# Antibody variants against a Campylobacter histidine kinase

The target is a histidine kinase from Campylobacter, and the sequence used here may represent just one domain.

Target sequence: MDKKEIAKIIKKDITTLYNWEKRNPELYKAVYEYFNGIQLTEDEKKIIELFNKLNNKEKEYYVSEITARILKKEIDK

The binder is an antibody Fv with a heavy chain (HC) and a light chain (LC).

Starting design: VH: EVQLVQSGAEVKKPGESLKISCKGSGYTNNYLPVGWVRQMPGKGLEWMGDINPENSKTYYSEKFKVQVTISADKSISTAYLQWSSLKASDTAMYYCARKSERALSAYAYWGQGTLVTVSS VL: DIVMTQTPLSLSVTPGQPASISCRSSQSLVDYDGNNLLHWYLQKPGQSPQLLIYEASNRAEGVPDRFSGSGSGTDFTLKISRVEAEDVGVYYCMQDKHVPTTFGQGTKVEIK

The two are predicted to dock like this:
Amino acid sequence: MDKKEIAKIIKKDITTLYNWEKRNPELYKAVYEYFNGIQLTEDEKKIIELFNKLNNKEKEYYVSEITARILKKEIDK
Amino acid sequence: EVQLVQSGAEVKKPGESLKISCKGSGYTNNYLPVGWVRQMPGKGLEWMGDINPENSKTYYSEKFKVQVTISADKSISTAYLQWSSLKASDTAMYYCARKSERALSAYAYWGQGTLVTVSS
Amino acid sequence: DIVMTQTPLSLSVTPGQPASISCRSSQSLVDYDGNNLLHWYLQKPGQSPQLLIYEASNRAEGVPDRFSGSGSGTDFTLKISRVEAEDVGVYYCMQDKHVPTTFGQGTKVEIK
Repeated sequence: MDKKEIAKIIKKDITTLYNWEKRNPELYKAVYEYFNGIQLTEDEKKIIELFNKLNNKEKEYYVSEITARILKKEIDK
Repeated sequence: EVQLVQSGAEVKKPGESLKISCKGSGYTNNYLPVGWVRQMPGKGLEWMGDINPENSKTYYSEKFKVQVTISADKSISTAYLQWSSLKASDTAMYYCARKSERALSAYAYWGQGTLVTVSS
Repeated sequence: DIVMTQTPLSLSVTPGQPASISCRSSQSLVDYDGNNLLHWYLQKPGQSPQLLIYEASNRAEGVPDRFSGSGSGTDFTLKISRVEAEDVGVYYCMQDKHVPTTFGQGTKVEIK
């Protein structure tokens, strides 16, 4: 769903949405995600794709490993 | 056809006020922004700010925010750029430009420019 | 502010030869709809700027098809397949994804 379609639904001029995206990007992000869902980065999409190929034990292992690495980074700050 | 016609060239002294105009014709909507662009002699283009003529909402480049006022009168399809106290460094060509429905982020239409000369 | 860097800043071209101008932005110019909010203008000597290319690759009305634009994200190119005498002037890229709107420094194109 693009700006034109969103503008029609919320009864705003399309320039209002262009101005929101340009000048109030956090507002436009919230509006966009309401209509289109949360946007994932290519890295986030790739991680989800790879994770979904794992069995349940492998998923548990890598969640634990990532958690431990993140905790290590916080301790070493 | 969309046209933007600017007011004529100005020769001013430092400290004087000035208001230049940009009159539009050939379009039926007032919600597309009109922008002001400065070009100092021999230099490139600088965006100064814009206005939505329908609601008079204005946005300024930080560089120009306290130096100029942008306004509009939608009843006569005219945008304005004004100074309360001109400086010699305000000597430049000033363009107005308008966005279009086909390219909502691009300035598709440009005025002919208003040369402002500020000298003692 | 988003810095728009054009290369080269000056270009001397034999008539009928191609020309290419690069524009690089300091941040991505892609909006949520996948559009690149990068535009190209030509300012001929003594004239106002005129829109050549909008949204990276779309020719404005009346612009000859020897002008083409390409690129995405942060790197953009304007090409003139065969430079003519009327193409002389200064070419600017402009972004309108981020506040404030910013222009490149300009590329002066001359006939040699």

Numbering is sequential along each chain. Antibody residues carry HC or LC, and residues without a prefix belong to the target. All structures are predicted, and each verdict on binding is computed from them, not measured.

The site is mostly helical. It includes basic K3, K22, R23 and K29, acidic E21, and uncharged I14, T15, Y18, N19, Y28 and Y32, while loops supply M1, D2 and D13. Each trial is compared with the current lead, initially the starting design.

## Trial 1: HC Y59V and HC L104Y

With HC Y59V and HC L104Y, the variant underperforms in silico. In the lead, HC Y59 in CDR-H2 rests against R23, and HC L104 in CDR-H3 against I14. Valine offers arginine much less surface than a ring does, while tyrosine may crowd a spot that suits leucine. The variant has no reliably predicted binding position, so both explanations are inferences.

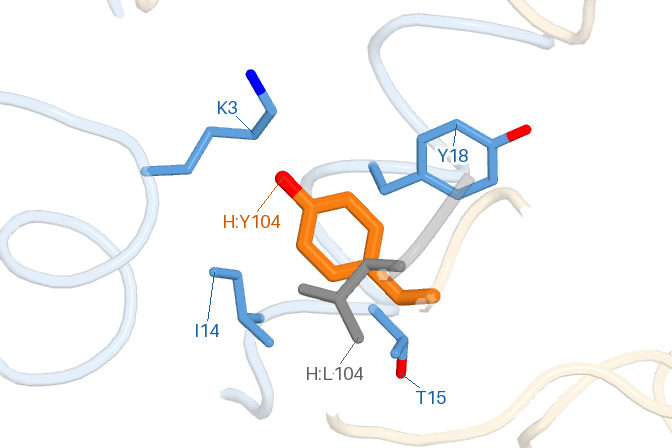
HC L104Y is shown with the old side chain in gray, the new one in orange, and target K3, I14, T15 and Y18 in blue. The close-ups each come from a single predicted structure, whose polar contacts are dashed; the discussion ignores those that don't recur across predictions.

## Trial 2: LC D33E and LC T101M

Pairing LC D33E with LC T101M is expected to hurt. LC D33 in CDR-L1 touches D2 and K3, holding K3 by both a salt bridge and a hydrogen bond to its backbone. Glutamate keeps the charge, but its extra length may spoil that geometry. In CDR-L3, methionine lacks the hydroxyl with which LC T101 presumably hydrogen-bonds to K22. The new contacts are too uncertain to describe.

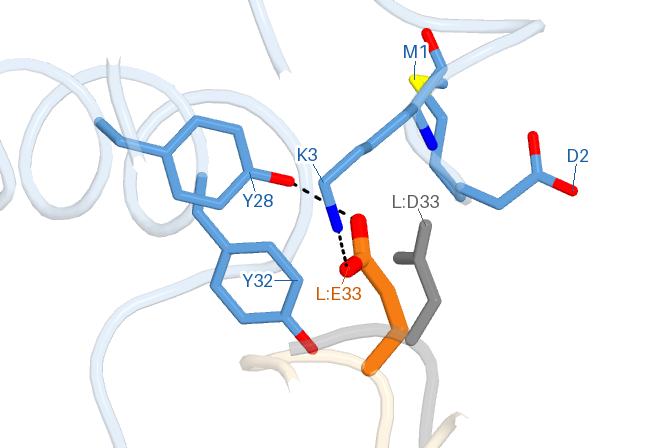
LC D33E appears with target M1, D2, K3, Y28 and Y32.

## Trial 3: HC Y31D and LC D33T

The changes HC Y31D and LC D33T are computed to be unfavorable together. HC Y31 in CDR-H1 lies against D13 and T15, so an aspartate there could be repelled by D13. Threonine at LC 33 cannot keep the salt bridge to K3. Either could explain the result, though no dependable model of the complex emerges.

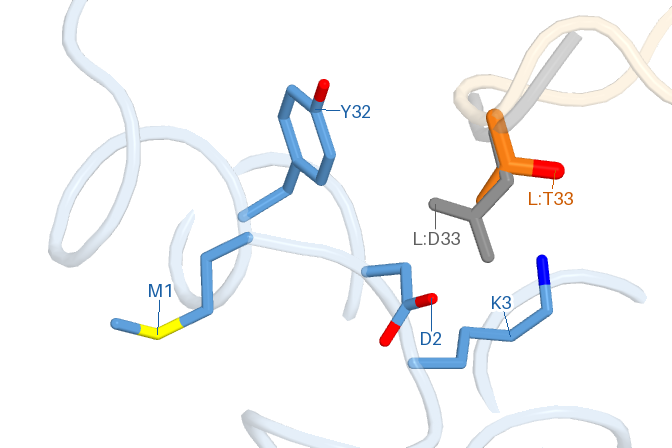
LC D33T is laid onto the earlier design's pose, with target M1, D2, K3 and Y32.

## Trial 4: HC N55D and LC K97Q

A variant carrying HC N55D and LC K97Q underperforms the current lead in silico. HC N55 in CDR-H2 has no consistent contact with the target, and LC K97 in CDR-L3 only grazes E21 and K22. These sparse contacts do not explain the decline, and the variant's placement is uncertain.

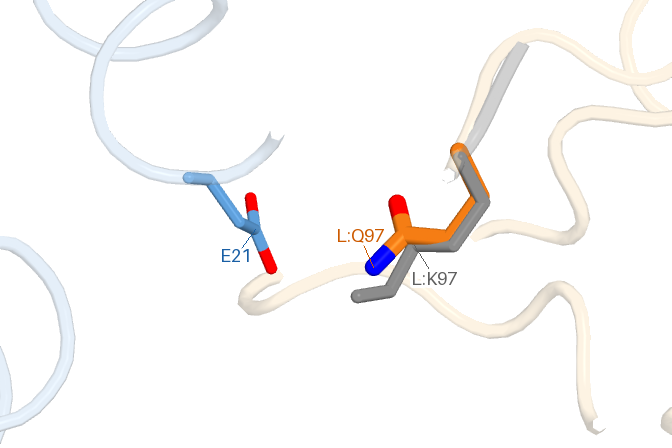
LC K97Q is superimposed on the earlier design's pose beside target E21.

## Trial 5: LC D96Y and LC V99P

Together, LC D96Y and LC V99P are expected to hurt. Both sit in CDR-L3, where LC D96 forms a salt bridge with K22 and LC V99 leans on K22 and R23. Tyrosine removes the negative charge, and proline may distort the loop. The prediction does not settle how this variant meets the target.

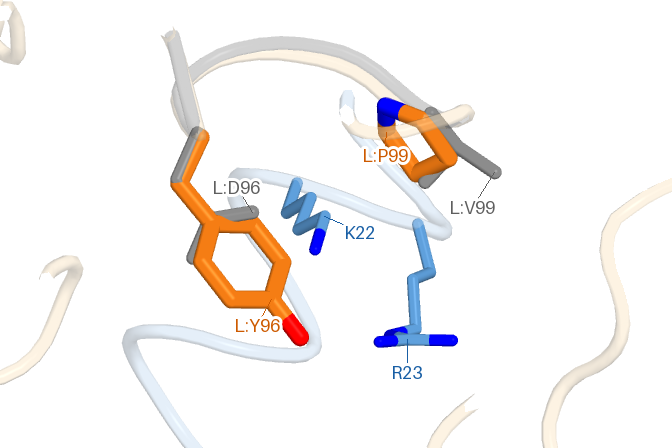
LC V99P and LC D96Y are laid onto the earlier design's pose, with target K22 and R23.

## Trial 6: HC Y59F and LC D96F

Combining HC Y59F with LC D96F is computed to be unfavorable. HC 59 keeps a ring that could cover R23 and loses only a hydroxyl, whereas LC 96 loses the charge that pairs with K22. The second loss seems the likelier cause, but it is not tested alone, and there is no trustworthy bound structure to inspect.

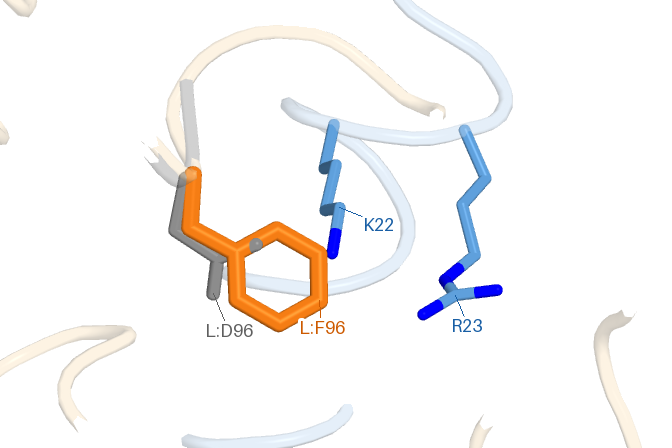
LC D96F is overlaid on the earlier design's pose near target K22 and R23.

## Trial 7: HC Y59V and LC D96N

The pair HC Y59V and LC D96N underperforms in silico. Asparagine nearly matches aspartate in shape but cannot form the salt bridge to K22, and valine removes the ring beside R23. The new contacts are again unresolved. Three neutral replacements at LC 96 now accompany poorer results, which suggests that charge matters there, although each comes with a second change.

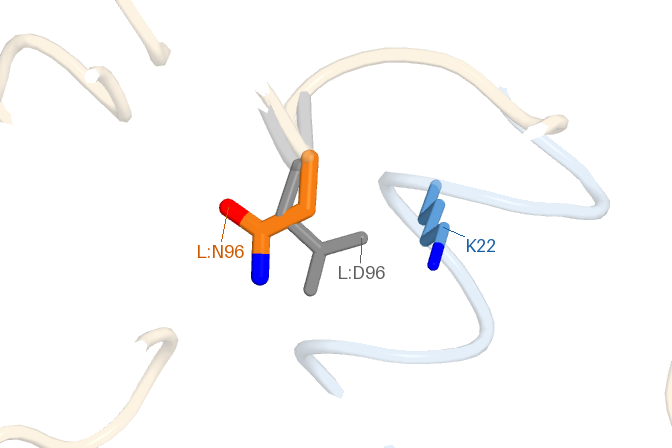
LC D96N is placed on the earlier design's pose beside target K22.

## Trial 8: LC Y32R and LC V99L

Introducing LC Y32R and LC V99L is expected to hurt, so the starting design remains the current lead. LC Y32 in CDR-L1 nestles against target E21, Y28, K29 and Y32, with a backbone hydrogen bond to E21. A flexible, charged arginine probably fills this space less well than a ring, and leucine adds bulk beside K22 and R23. The modelled complex is too uncertain to confirm either idea.

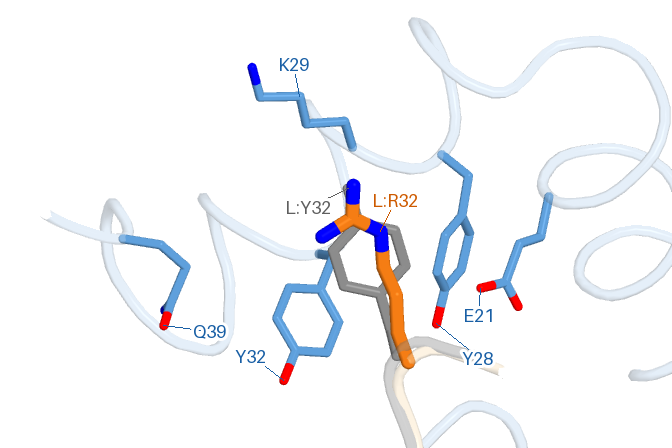
LC Y32R is shown with target E21, Y28, K29, Y32 and Q39.

## Trial 9: HC Y31H and LC K97Y

With HC Y31H and LC K97Y, the variant outperforms the current lead in silico, and both changes are carried forward. HC H31 keeps the packing against D13 and T15 and adds a hydrogen bond to D13. Where LC K97 only brushes the target, LC Y97 rests on E21 and hydrogen-bonds to it. Both polar rings can offer an acidic residue surface and a hydrogen bond donor, so either may contribute.

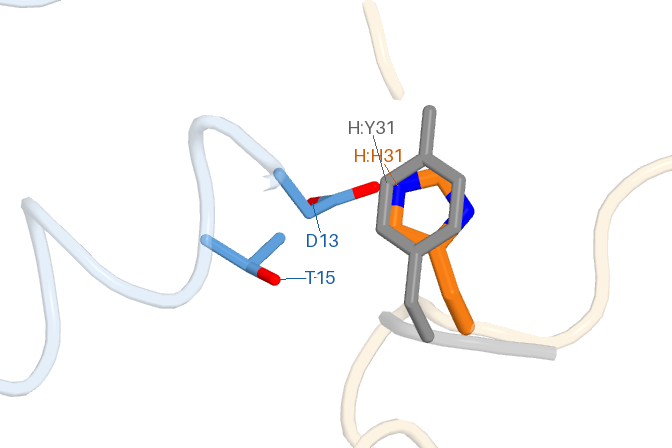
HC Y31H appears beside target D13 and T15.

## Trial 10: HC N52H and LC D33E

Adding HC N52H and LC D33E is computed to be unfavorable. HC N52 in CDR-H2 scarcely reaches N19, while LC D33 is closely engaged with K3. The variant cannot be placed reliably. This second setback involving LC D33E suggests that length matters as well as charge, though the bulkier histidine may share the blame.

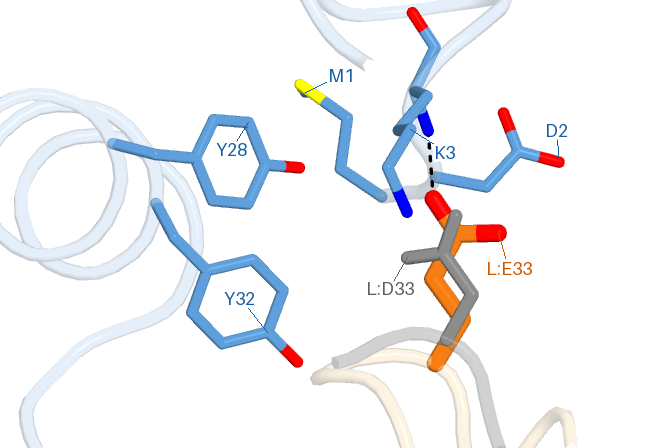
LC D33E is drawn with target M1, D2, K3, Y28 and Y32.

## Trial 11: HC Y59D and LC Y97K

The combination of HC Y59D and LC Y97K underperforms in silico. Restoring lysine at LC 97 probably gives up the tyrosine's contacts with E21. Aspartate at HC 59 could in principle attract R23, but it sacrifices the ring that lies against that residue. No convincing bound arrangement is available to separate these effects.

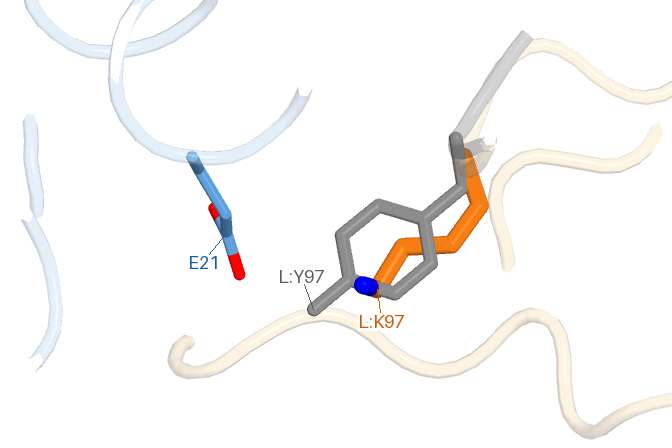
LC Y97K is shown beside target E21.

## Trial 12: LC Y97R and LC V99D

Together, LC Y97R and LC V99D are expected to help greatly, and this variant becomes the current lead. LC D99 retains valine's packing against K22 and R23 and adds a salt bridge to R23. LC R97 still lies against E21, with its hydrogen bond now going to that residue's backbone. Elsewhere, HC S105 gains contact with Y18, and LC D33 loses its packing against K3 while keeping its polar bonds.

Placing an acid beside two basic residues is a plausible source of the gain, but the arginine arrives with it, so neither can take sole credit.

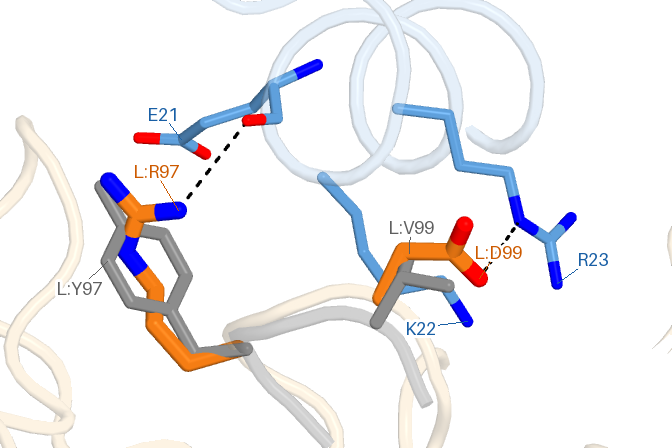
LC V99D and LC Y97R appear with target E21, K22 and R23.

## Trial 13: HC N29Y and LC D33A

A variant with HC N29Y and LC D33A underperforms by a wide margin in silico. HC N29 in CDR-H1 has only a glancing contact with D13, and the tyrosine makes no lasting one. Alanine at LC 33 loses the contact with D2, the hydrogen bond to the K3 backbone and the K3 salt bridge. That larger loss probably dominates, in keeping with the glutamate and threonine variants.

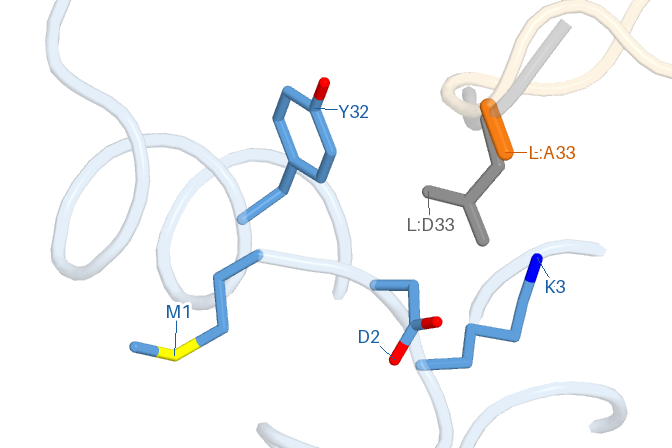
LC D33A is shown with target M1, D2, K3 and Y32.

## Trial 14: HC S105T and LC N35K

The changes HC S105T and LC N35K are computed to be favorable, and both join the current lead. In CDR-H3, HC T105 lies against Y18 as the serine does, and its extra methyl group may improve the fit. In CDR-L1, LC N35 has no stable contact, whereas LC K35 just reaches Y18. These small differences only partly explain the gain.

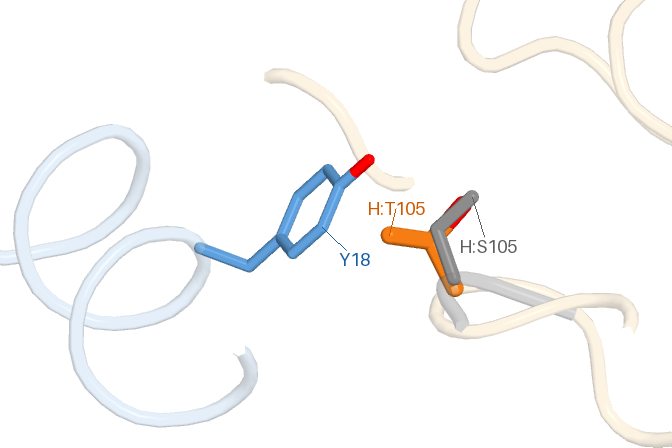
HC S105T appears beside target Y18.

## Trial 15: HC L32F and LC D31N

With HC L32F and LC D31N, the variant performs about the same in silico, so neither change is kept. HC L32 in CDR-H1 by now only skims T15, and phenylalanine makes fuller contact. LC D31 in CDR-L1 forms a salt bridge with K3 but sits near the like-charged E21. Asparagine exchanges both for packing and a hydrogen bond with E21. HC H31 also gains a backbone hydrogen bond to T15. The gains may simply balance the lost salt bridge.

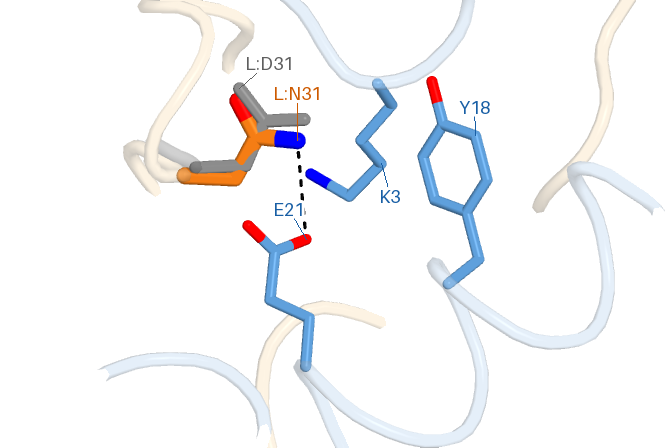
LC D31N is drawn with target K3, Y18 and E21.

## The best design and what the target favors

The design from trial 14 is the best overall and far outperforms the start in silico, with moderate confidence in its predicted interface. Relative to the start, it carries HC Y31H, HC S105T, LC N35K, LC K97R and LC V99D.

Final design: VH: EVQLVQSGAEVKKPGESLKISCKGSGYTNNHLPVGWVRQMPGKGLEWMGDINPENSKTYYSEKFKVQVTISADKSISTAYLQWSSLKASDTAMYYCARKSERALTAYAYWGQGTLVTVSS VL: DIVMTQTPLSLSVTPGQPASISCRSSQSLVDYDGKNLLHWYLQKPGQSPQLLIYEASNRAEGVPDRFSGSGSGTDFTLKISRVEAEDVGVYYCMQDRHDPTTFGQGTKVEIK

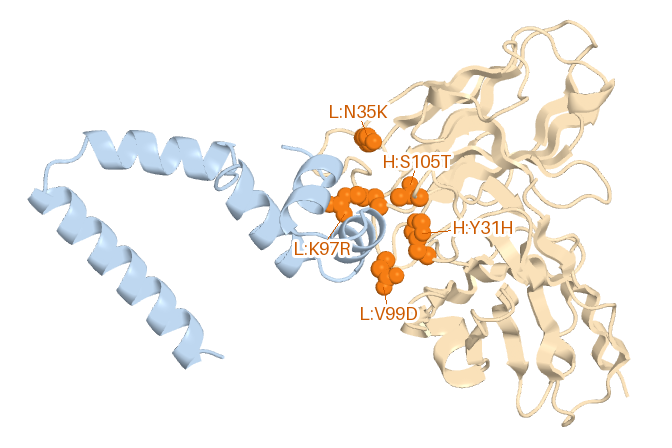
The whole final complex shows the target in pale blue, the binder in pale orange, and side chains that differ from the start as orange spheres.

Because every trial pairs two changes, preferences at single positions remain inferences. The predictions chiefly favor short acidic side chains facing the target's basic residues: LC D33 for K3, LC D96 for K22 and LC D99 for R23. A hydrogen bond from LC T101 to K22 supports this network.

Around it, they favor aromatic rings at LC 32, against E21, Y28, K29 and Y32, and at HC 59, against N19 and R23. HC L104, HC T105 and LC L37 supply nonpolar surface for the patch formed by I14 and Y18. Histidine at HC 31 suits D13, and LC 97 does well with a residue that both packs against E21 and hydrogen-bonds to it.

The predictions argue against neutralizing LC D33 or LC D96, lengthening LC D33, or giving up the tyrosines at LC 32 and HC 59. They favor a binder that matches the target's charges while preserving the packing around them.